# Shaping a minibinder against a bacterial cis-CaaD-like protein

The target was a bacterial tautomerase cis-CaaD-like domain-containing protein.

Target sequence: MPMWKIYVPAGAYTKEQRKAFAESITEVYVNFADLPRFYVVVAFHELPSDTIWVGGDEANDFVRITVDHIARRMPDSDDFRDMAMQAFADAIEPHVSPRGFRWEIHIDETPLQLWWVNGIKPPPAESEAEKEWARLNAAVPYEMV

Starting binder: SEPTPEERAANRRLKRRYRARIAKNGAILADLERELAADGGGDPELAELVRFYRKFFLAQVRFYEEKIAPLR

The predicted pose of the binder on its target:
Amino acid sequence: MPMWKIYVPAGAYTKEQRKAFAESITEVYVNFADLPRFYVVVAFHELPSDTIWVGGDEANDFVRITVDHIARRMPDSDDFRDMAMQAFADAIEPHVSPRGFRWEIHIDETPLQLWWVNGIKPPPAESEAEKEWARLNAAVPYEMV
Amino acid sequence: SEPTPEERAANRRLKRRYRARIAKNGAILADLERELAADGGGDPELAELVRFYRKFFLAQVRFYEEKIAPLR
């Protein structure tokens, strides 16, 4: 469901640090929305020096994050959006701020009807089939009842 | 190991920040709960908003309480 693209300076994170960062992100969706863990995809894109620029300046201390949200739509409420964005910020900050990195995130919402996993149309949110996918942490065929 | 005076001051500021966020969001939830009660079940979008807000708020409170607990 959420597809996180995280652009980072090359060499800024070890494998263990990337794992910890991805786990912090995954925990937001599990704890706040009960998503199956495998719905959360985090892809790190390492950028060599001189390949990311902010305000016309070379930025080797910048982490840029883009997210596509599919399986759950946020309520149309600025109060909710502010709280949700703070939850994301809280998950991100430990992995960027102690390193002295600047960072920026934005989230796009996309139609859930245009999303398939392993050739399977995902079950409705909070359905029994989705709970089973969460328990198995895998997409499996299911019957619509 | 004991925190330094500077660390204690930083910890107090961080705890105040987290507690302020809890208080603000709790007040928003309380307003939403009152609105939902007054609605009488006629607005399913309001009910859904309150349900999501409550769930997120409670999860965020747990997250902040875990962050506050070790701060000296």

Every structure, gain, loss and unchanged result described here was estimated by computation, not measured.

## The helices facing target Phe32, Phe80 and Met83

Trial 1 applied p.Ile28Tyr/p.Lys55Ile/p.Ala59Trp to the starting binder and was disfavored by the calculation. Binder Tyr28 gained a hydrogen bond to target Asp79, and Trp59 spread from target Phe32 onto Asn31 and Ala33. However, Ile55 gave up lysine's salt bridge to target Asp34 and the binder shifted, perhaps to accommodate the larger rings.

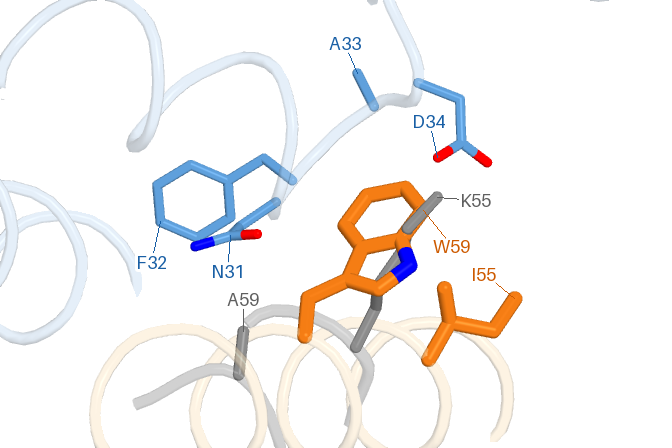
Replacements p.Ala59Trp/p.Lys55Ile, with old side chains gray and new ones orange, beside target Asn31, Phe32, Ala33 and Asp34 in blue. Throughout, dashed lines are the polar contacts of just the one model drawn; only those that persist from model to model count as bonds in the text.

In trial 2, p.Lys55Arg/p.Phe56Ala/p.Gln60Glu made little difference and was not kept. Binder residue 55 switched its salt bridge from target Asp34 to Glu126. Ala56 still touched target Phe80 and Met83 but no longer reached Phe32, while binder Glu60 added contact with Met83, possibly offsetting the missing ring.

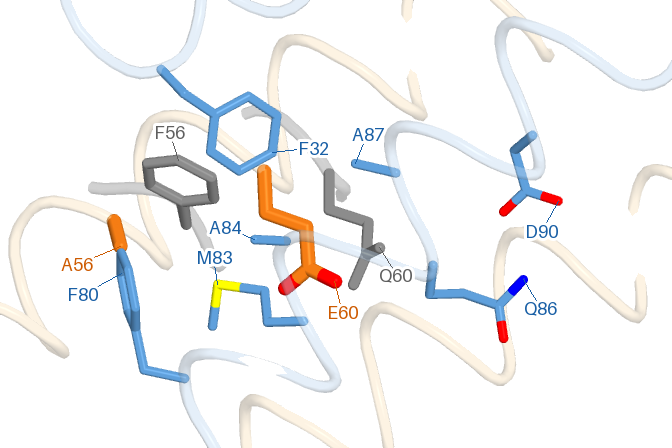
Replacements p.Phe56Ala/p.Gln60Glu with target Phe32, Phe80, Met83 and nearby residues.

Trial 3, p.Phe56Pro/p.Tyr64Asp, was strongly disfavored. Binder Tyr64 had hydrogen-bonded to target Asp90, whereas aspartate set one negative charge beside another. Binder residue 56 lost contact with target Met83, and proline may also have strained the second helix.

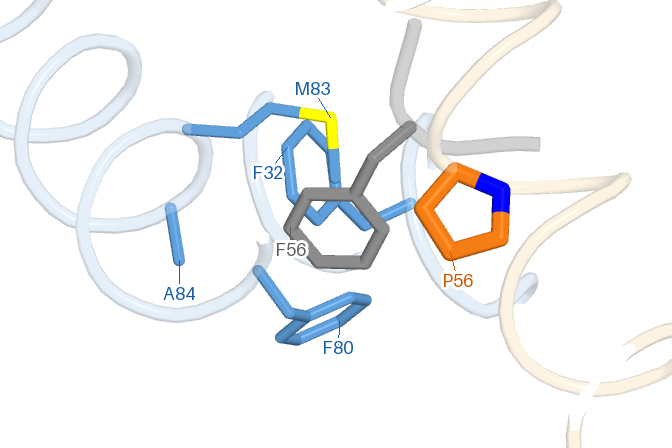
Replacement p.Phe56Pro among target Phe32, Phe80, Met83 and Ala84.

For p.Ile28Leu/p.Lys55Gln/p.Phe63Gly, in trial 4, the calculation was strongly unfavorable. The original residues had met target Asp79, Asp34 and Asp90, respectively, but the variant could not be placed reliably. The lost charge and a flexible glycine within a helix were both plausible causes.

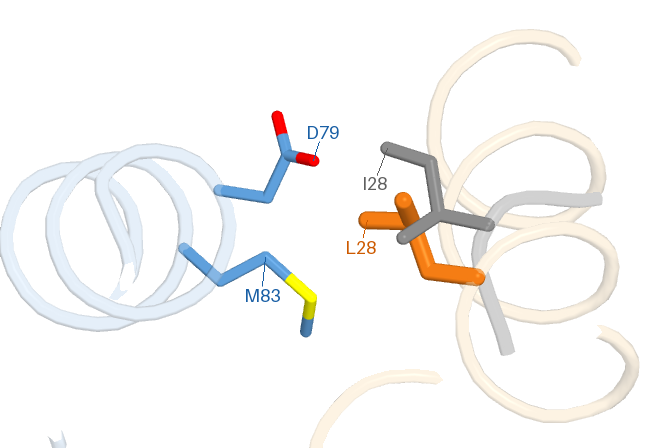
Replacement p.Ile28Leu near target Asp79 and Met83.

Trial 5 introduced p.Phe52Trp/p.Phe57His/p.Phe63His, which the calculation heavily disfavored. Binder Phe52 had rested against target Pro75 and Phe80, and Phe57 had grazed target Met83. No dependable arrangement emerged, so there were no new contacts to explain the decline.

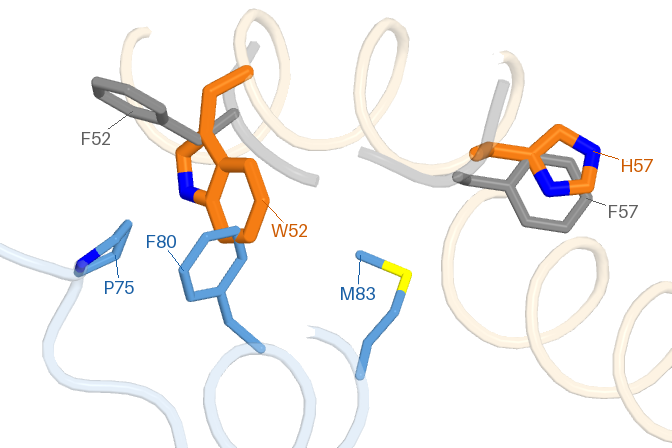
Replacements p.Phe52Trp/p.Phe57His, overlaid on the earlier pose, with target Pro75, Phe80 and Met83.

## Around target Gln86 and Asp90

The pair in trial 6, p.Arg21His/p.Phe52Trp, was disfavored. Binder His21 hydrogen-bonded to target Gln86 and Asp90 but lacked arginine's salt bridge to the latter. Despite its size, Trp52 touched target Pro75 alone, losing Phe80. New salt bridges from binder Arg17 to target Asp90 and Glu93 apparently did not compensate.

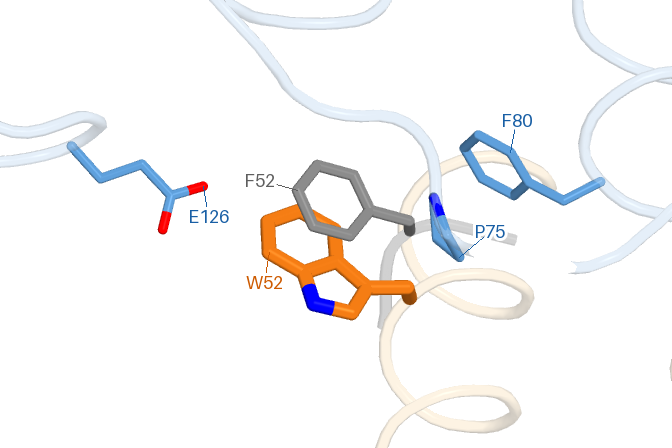
Replacement p.Phe52Trp beside target Pro75, Phe80 and Glu126.

Trial 7 combined p.Phe56Leu/p.Tyr64Phe and was strongly disfavored by the calculation. The binder's placement became uncertain. Although both replacements were conservative, phenylalanine lacked the hydroxyl with which Tyr64 had bonded to target Asp90, a possible source of the loss.

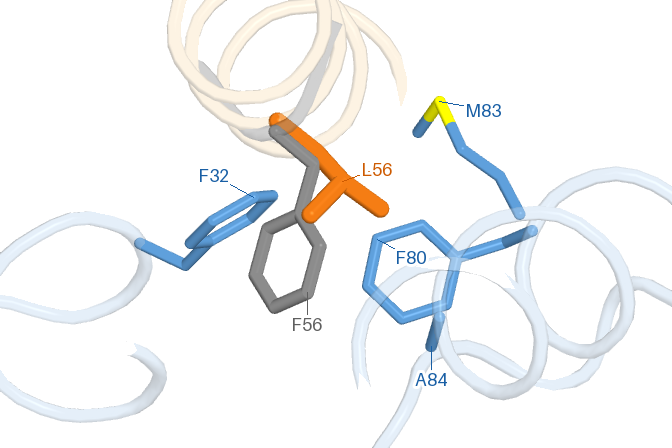
Replacement p.Phe56Leu, overlaid on the earlier pose, with target Phe32, Phe80, Met83 and Ala84.

With p.Arg21Gln/p.Phe56Met/p.Phe63Val, trial 8 came out about level with the running best and was set aside. Flexible, nonpolar Met56 kept the contacts with target Phe32, Phe80 and Met83 and added Ala84. Binder residue 63 traded target Asp90 for Asn31 and Phe32. Gln21 lost the salt bridge to target Asp90, though binder Arg17 formed one, so gains and losses may have balanced.

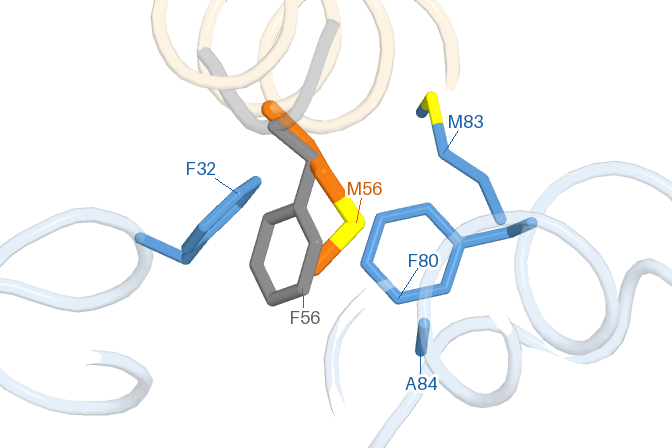
Replacement p.Phe56Met among target Phe32, Phe80, Met83 and Ala84.

In trial 9, p.Arg21Ala/p.Phe57Val was disfavored by a wide margin. Binder Ala21 reached neither target Gln86 nor Asp90, while residue 57 still only brushed target Met83. Binder Arg17 again paired with Asp90, suggesting that a substitute charge was not enough and that packing on Gln86 might matter too.

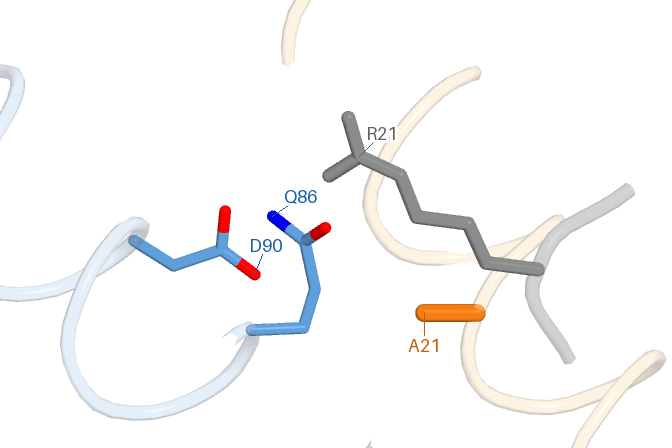
Replacement p.Arg21Ala opposite target Gln86 and Asp90.

Trial 10 tested p.Leu49Val/p.Tyr64Gln, and the calculation strongly disfavored it. Binder Leu49 had lain against target Pro75 and Ser77, and Tyr64 against target Asp90. The shorter side chains may have fallen short of these partners, but there was no trustworthy model to inspect. The starting binder remained the running best.

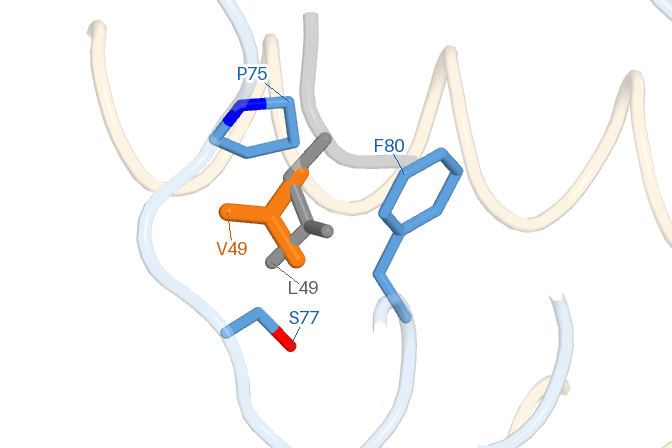
Replacement p.Leu49Val near target Pro75, Ser77 and Phe80.

Trial 11, p.Phe63Gln/p.Arg72Gln, was favored by the calculation and became the running best. Binder Phe63 had pressed a nonpolar ring against the charged target Asp90, whereas Gln63 only skimmed target Asp90 and Phe32. A polar amide may have suited this edge better. Binder residue 72, in a loop, made no lasting contact before or after, but its contribution could not be separated.

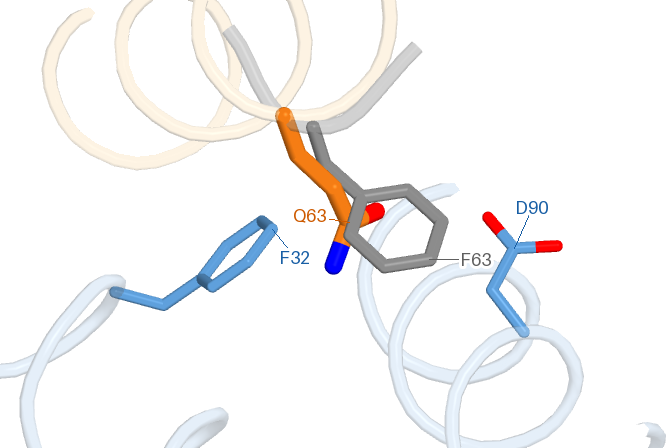
Replacement p.Phe63Gln with target Phe32 and Asp90.

## From target Pro75 to Ala84

In trial 12, p.Phe52Asn/p.Phe57Tyr was neither favored nor disfavored against the new running best, which stayed in place. Binder Asn52 retained the contacts with target Pro75 and Phe80, suggesting that a ring was unnecessary there. Tyr57 remained at the fringe of target Met83, and binder Phe56 lost a contact with target Ala84 present in the running best.

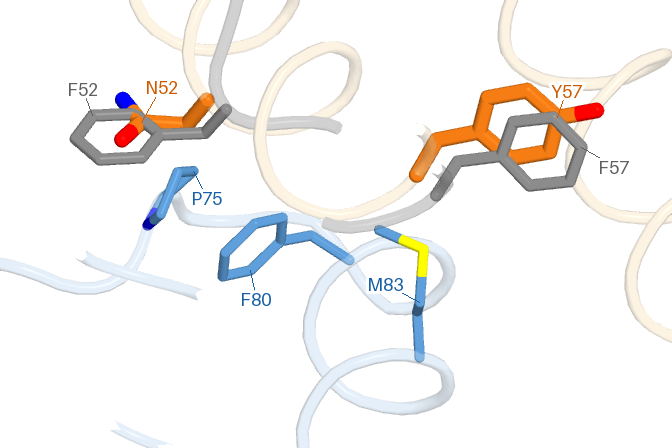
Replacements p.Phe52Asn/p.Phe57Tyr beside target Pro75, Phe80 and Met83.

Trial 13 brought p.Phe52Ser/p.Phe57Gln/p.Gln63Arg, a combination the calculation disfavored. Binder Gln57 and Arg63 made firmer contact with target Met83 and Phe32, respectively, but Ser52 scarcely reached target Pro75 and Phe80. Serine may have been too short to cover that surface.

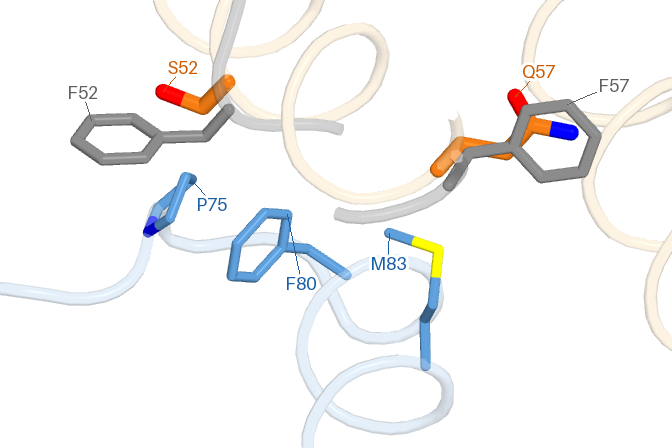
Replacements p.Phe52Ser/p.Phe57Gln near target Pro75, Phe80 and Met83.

The set in trial 14, p.Glu35Arg/p.Phe52Gln/p.Tyr53Phe, was favored and carried forward as the running best. The contacts did not explain the gain: Gln52 still met target Pro75 and Phe80, Phe53 still met target Asp79, Phe80 and Met83, and binder residue 35 had no steady partner in either form. Removing a hydroxyl near nonpolar residues may have helped, as may extra positive charge opposite an acidic site, but no replacement was tested alone.

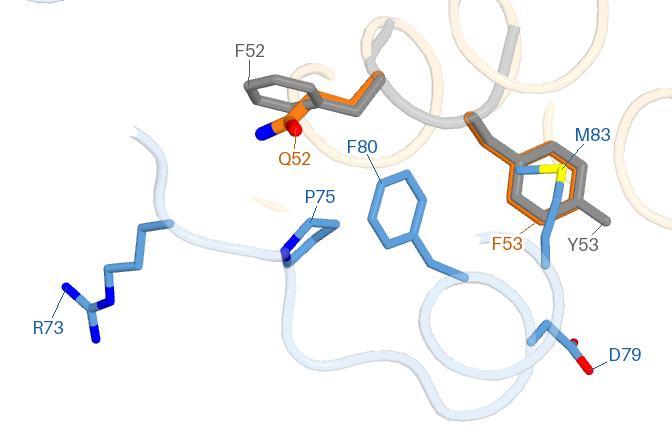
Replacements p.Tyr53Phe/p.Phe52Gln with target Arg73, Pro75, Asp79, Phe80 and Met83.

In trial 15, p.Arg21Met/p.Phe53Gln/p.Phe56Ser was heavily disfavored by the calculation. No reliable complex was predicted. The binder had lost both rings lying on target Phe80 and Met83, along with the charge that paired with target Asp90, probably too much to give up at once.

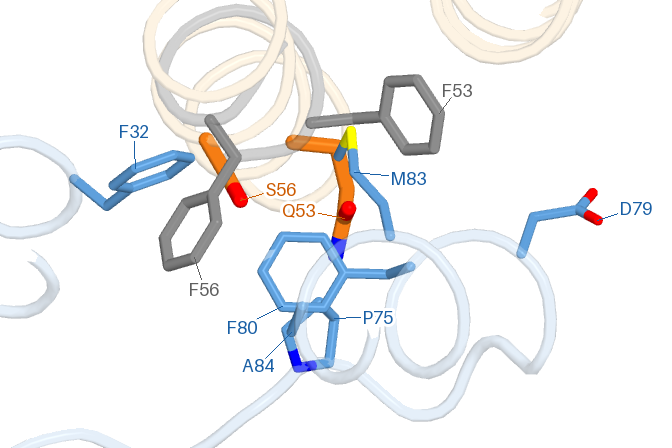
Replacements p.Phe56Ser/p.Phe53Gln, overlaid on the earlier pose, with target Phe32, Asp79, Phe80, Met83 and nearby residues.

Trial 16, p.Ile28Trp/p.Phe53Leu/p.Phe56Pro, was strongly disfavored. Binder Trp28 gained contact with target Phe80, but binder residues 52 and 56 lost theirs, and Leu53 no longer touched target Asp79. A salt bridge that the running best made between binder Lys55 and target Glu126 also disappeared. Such scattered losses were consistent with proline disturbing the second helix.

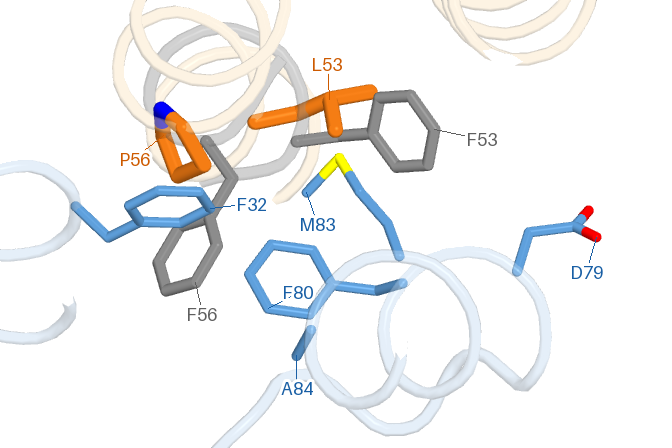
Replacements p.Phe56Pro/p.Phe53Leu among target Phe32, Asp79, Phe80, Met83 and Ala84.

Trial 17 paired p.Arg21Leu/p.Phe56Leu, and the calculation disfavored the result. Leu56 kept all of phenylalanine's partners, while Leu21 still touched target Gln86 but could not form a salt bridge to Asp90. Binder Lys55 lost target Glu126, and Gln60 moved from target Phe32 to Met83. The missing charge pairs offered a likely explanation, although leucine's shape at position 56 may also have contributed.

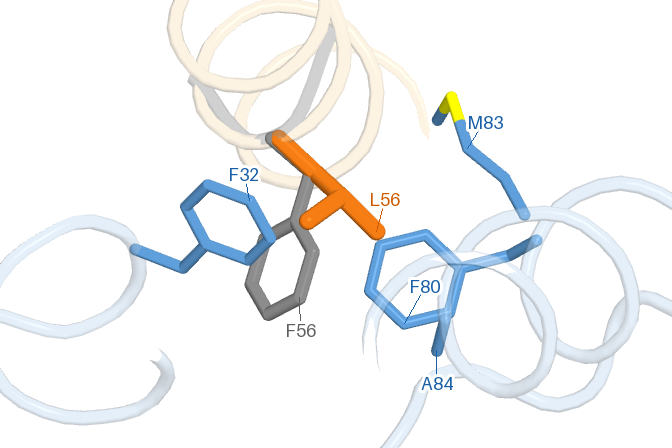
Replacement p.Phe56Leu beside target Phe32, Phe80, Met83 and Ala84.

## The whole interface

The best design came from trial 14 and carried p.Glu35Arg/p.Phe52Gln/p.Tyr53Phe/p.Phe63Gln/p.Arg72Gln. It was strongly favored over the starting binder, and its interface was predicted with confidence.

Final binder: SEPTPEERAANRRLKRRYRARIAKNGAILADLERRLAADGGGDPELAELVRQFRKFFLAQVRQYEEKIAPLQ

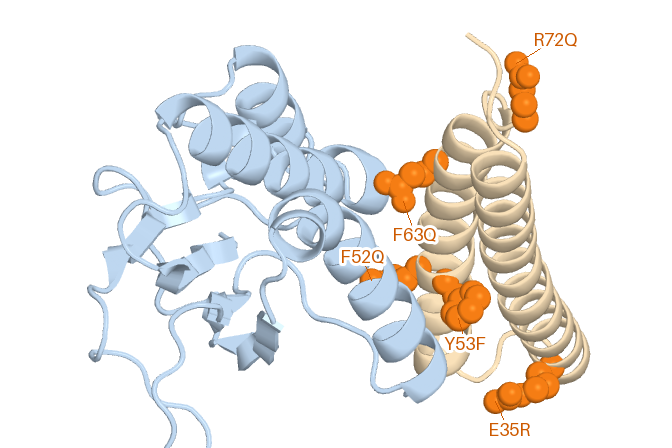
The final complex, with the target pale blue, the binder pale orange and side chains that differ from the start as orange spheres.

The predictions favored a nonpolar center, with binder Phe53 and Phe56 together covering target Phe32, Phe80, Met83 and Ala84. Methionine or alanine at binder position 56 was tolerated in particular combinations. Around this center they favored polar anchors, chiefly binder Arg21 and Tyr64 against target Asp90. Every variant lacking Tyr64 was strongly disfavored, and among those lacking Arg21 only the one with glutamine held level. The best design also retained salt bridges from binder Arg51 to target Glu126 and from binder Lys55 to target Asp34.

At binder positions 52 and 63, the favored designs placed glutamine where phenylalanine had been. The calculation disfavored combinations with proline at 56, tryptophan or serine at 52, a non-aromatic residue at 53, glycine, histidine or arginine at 63, or aspartate at 64 facing target Asp90. Because every trial changed several residues, these preferences remained inferences from combinations.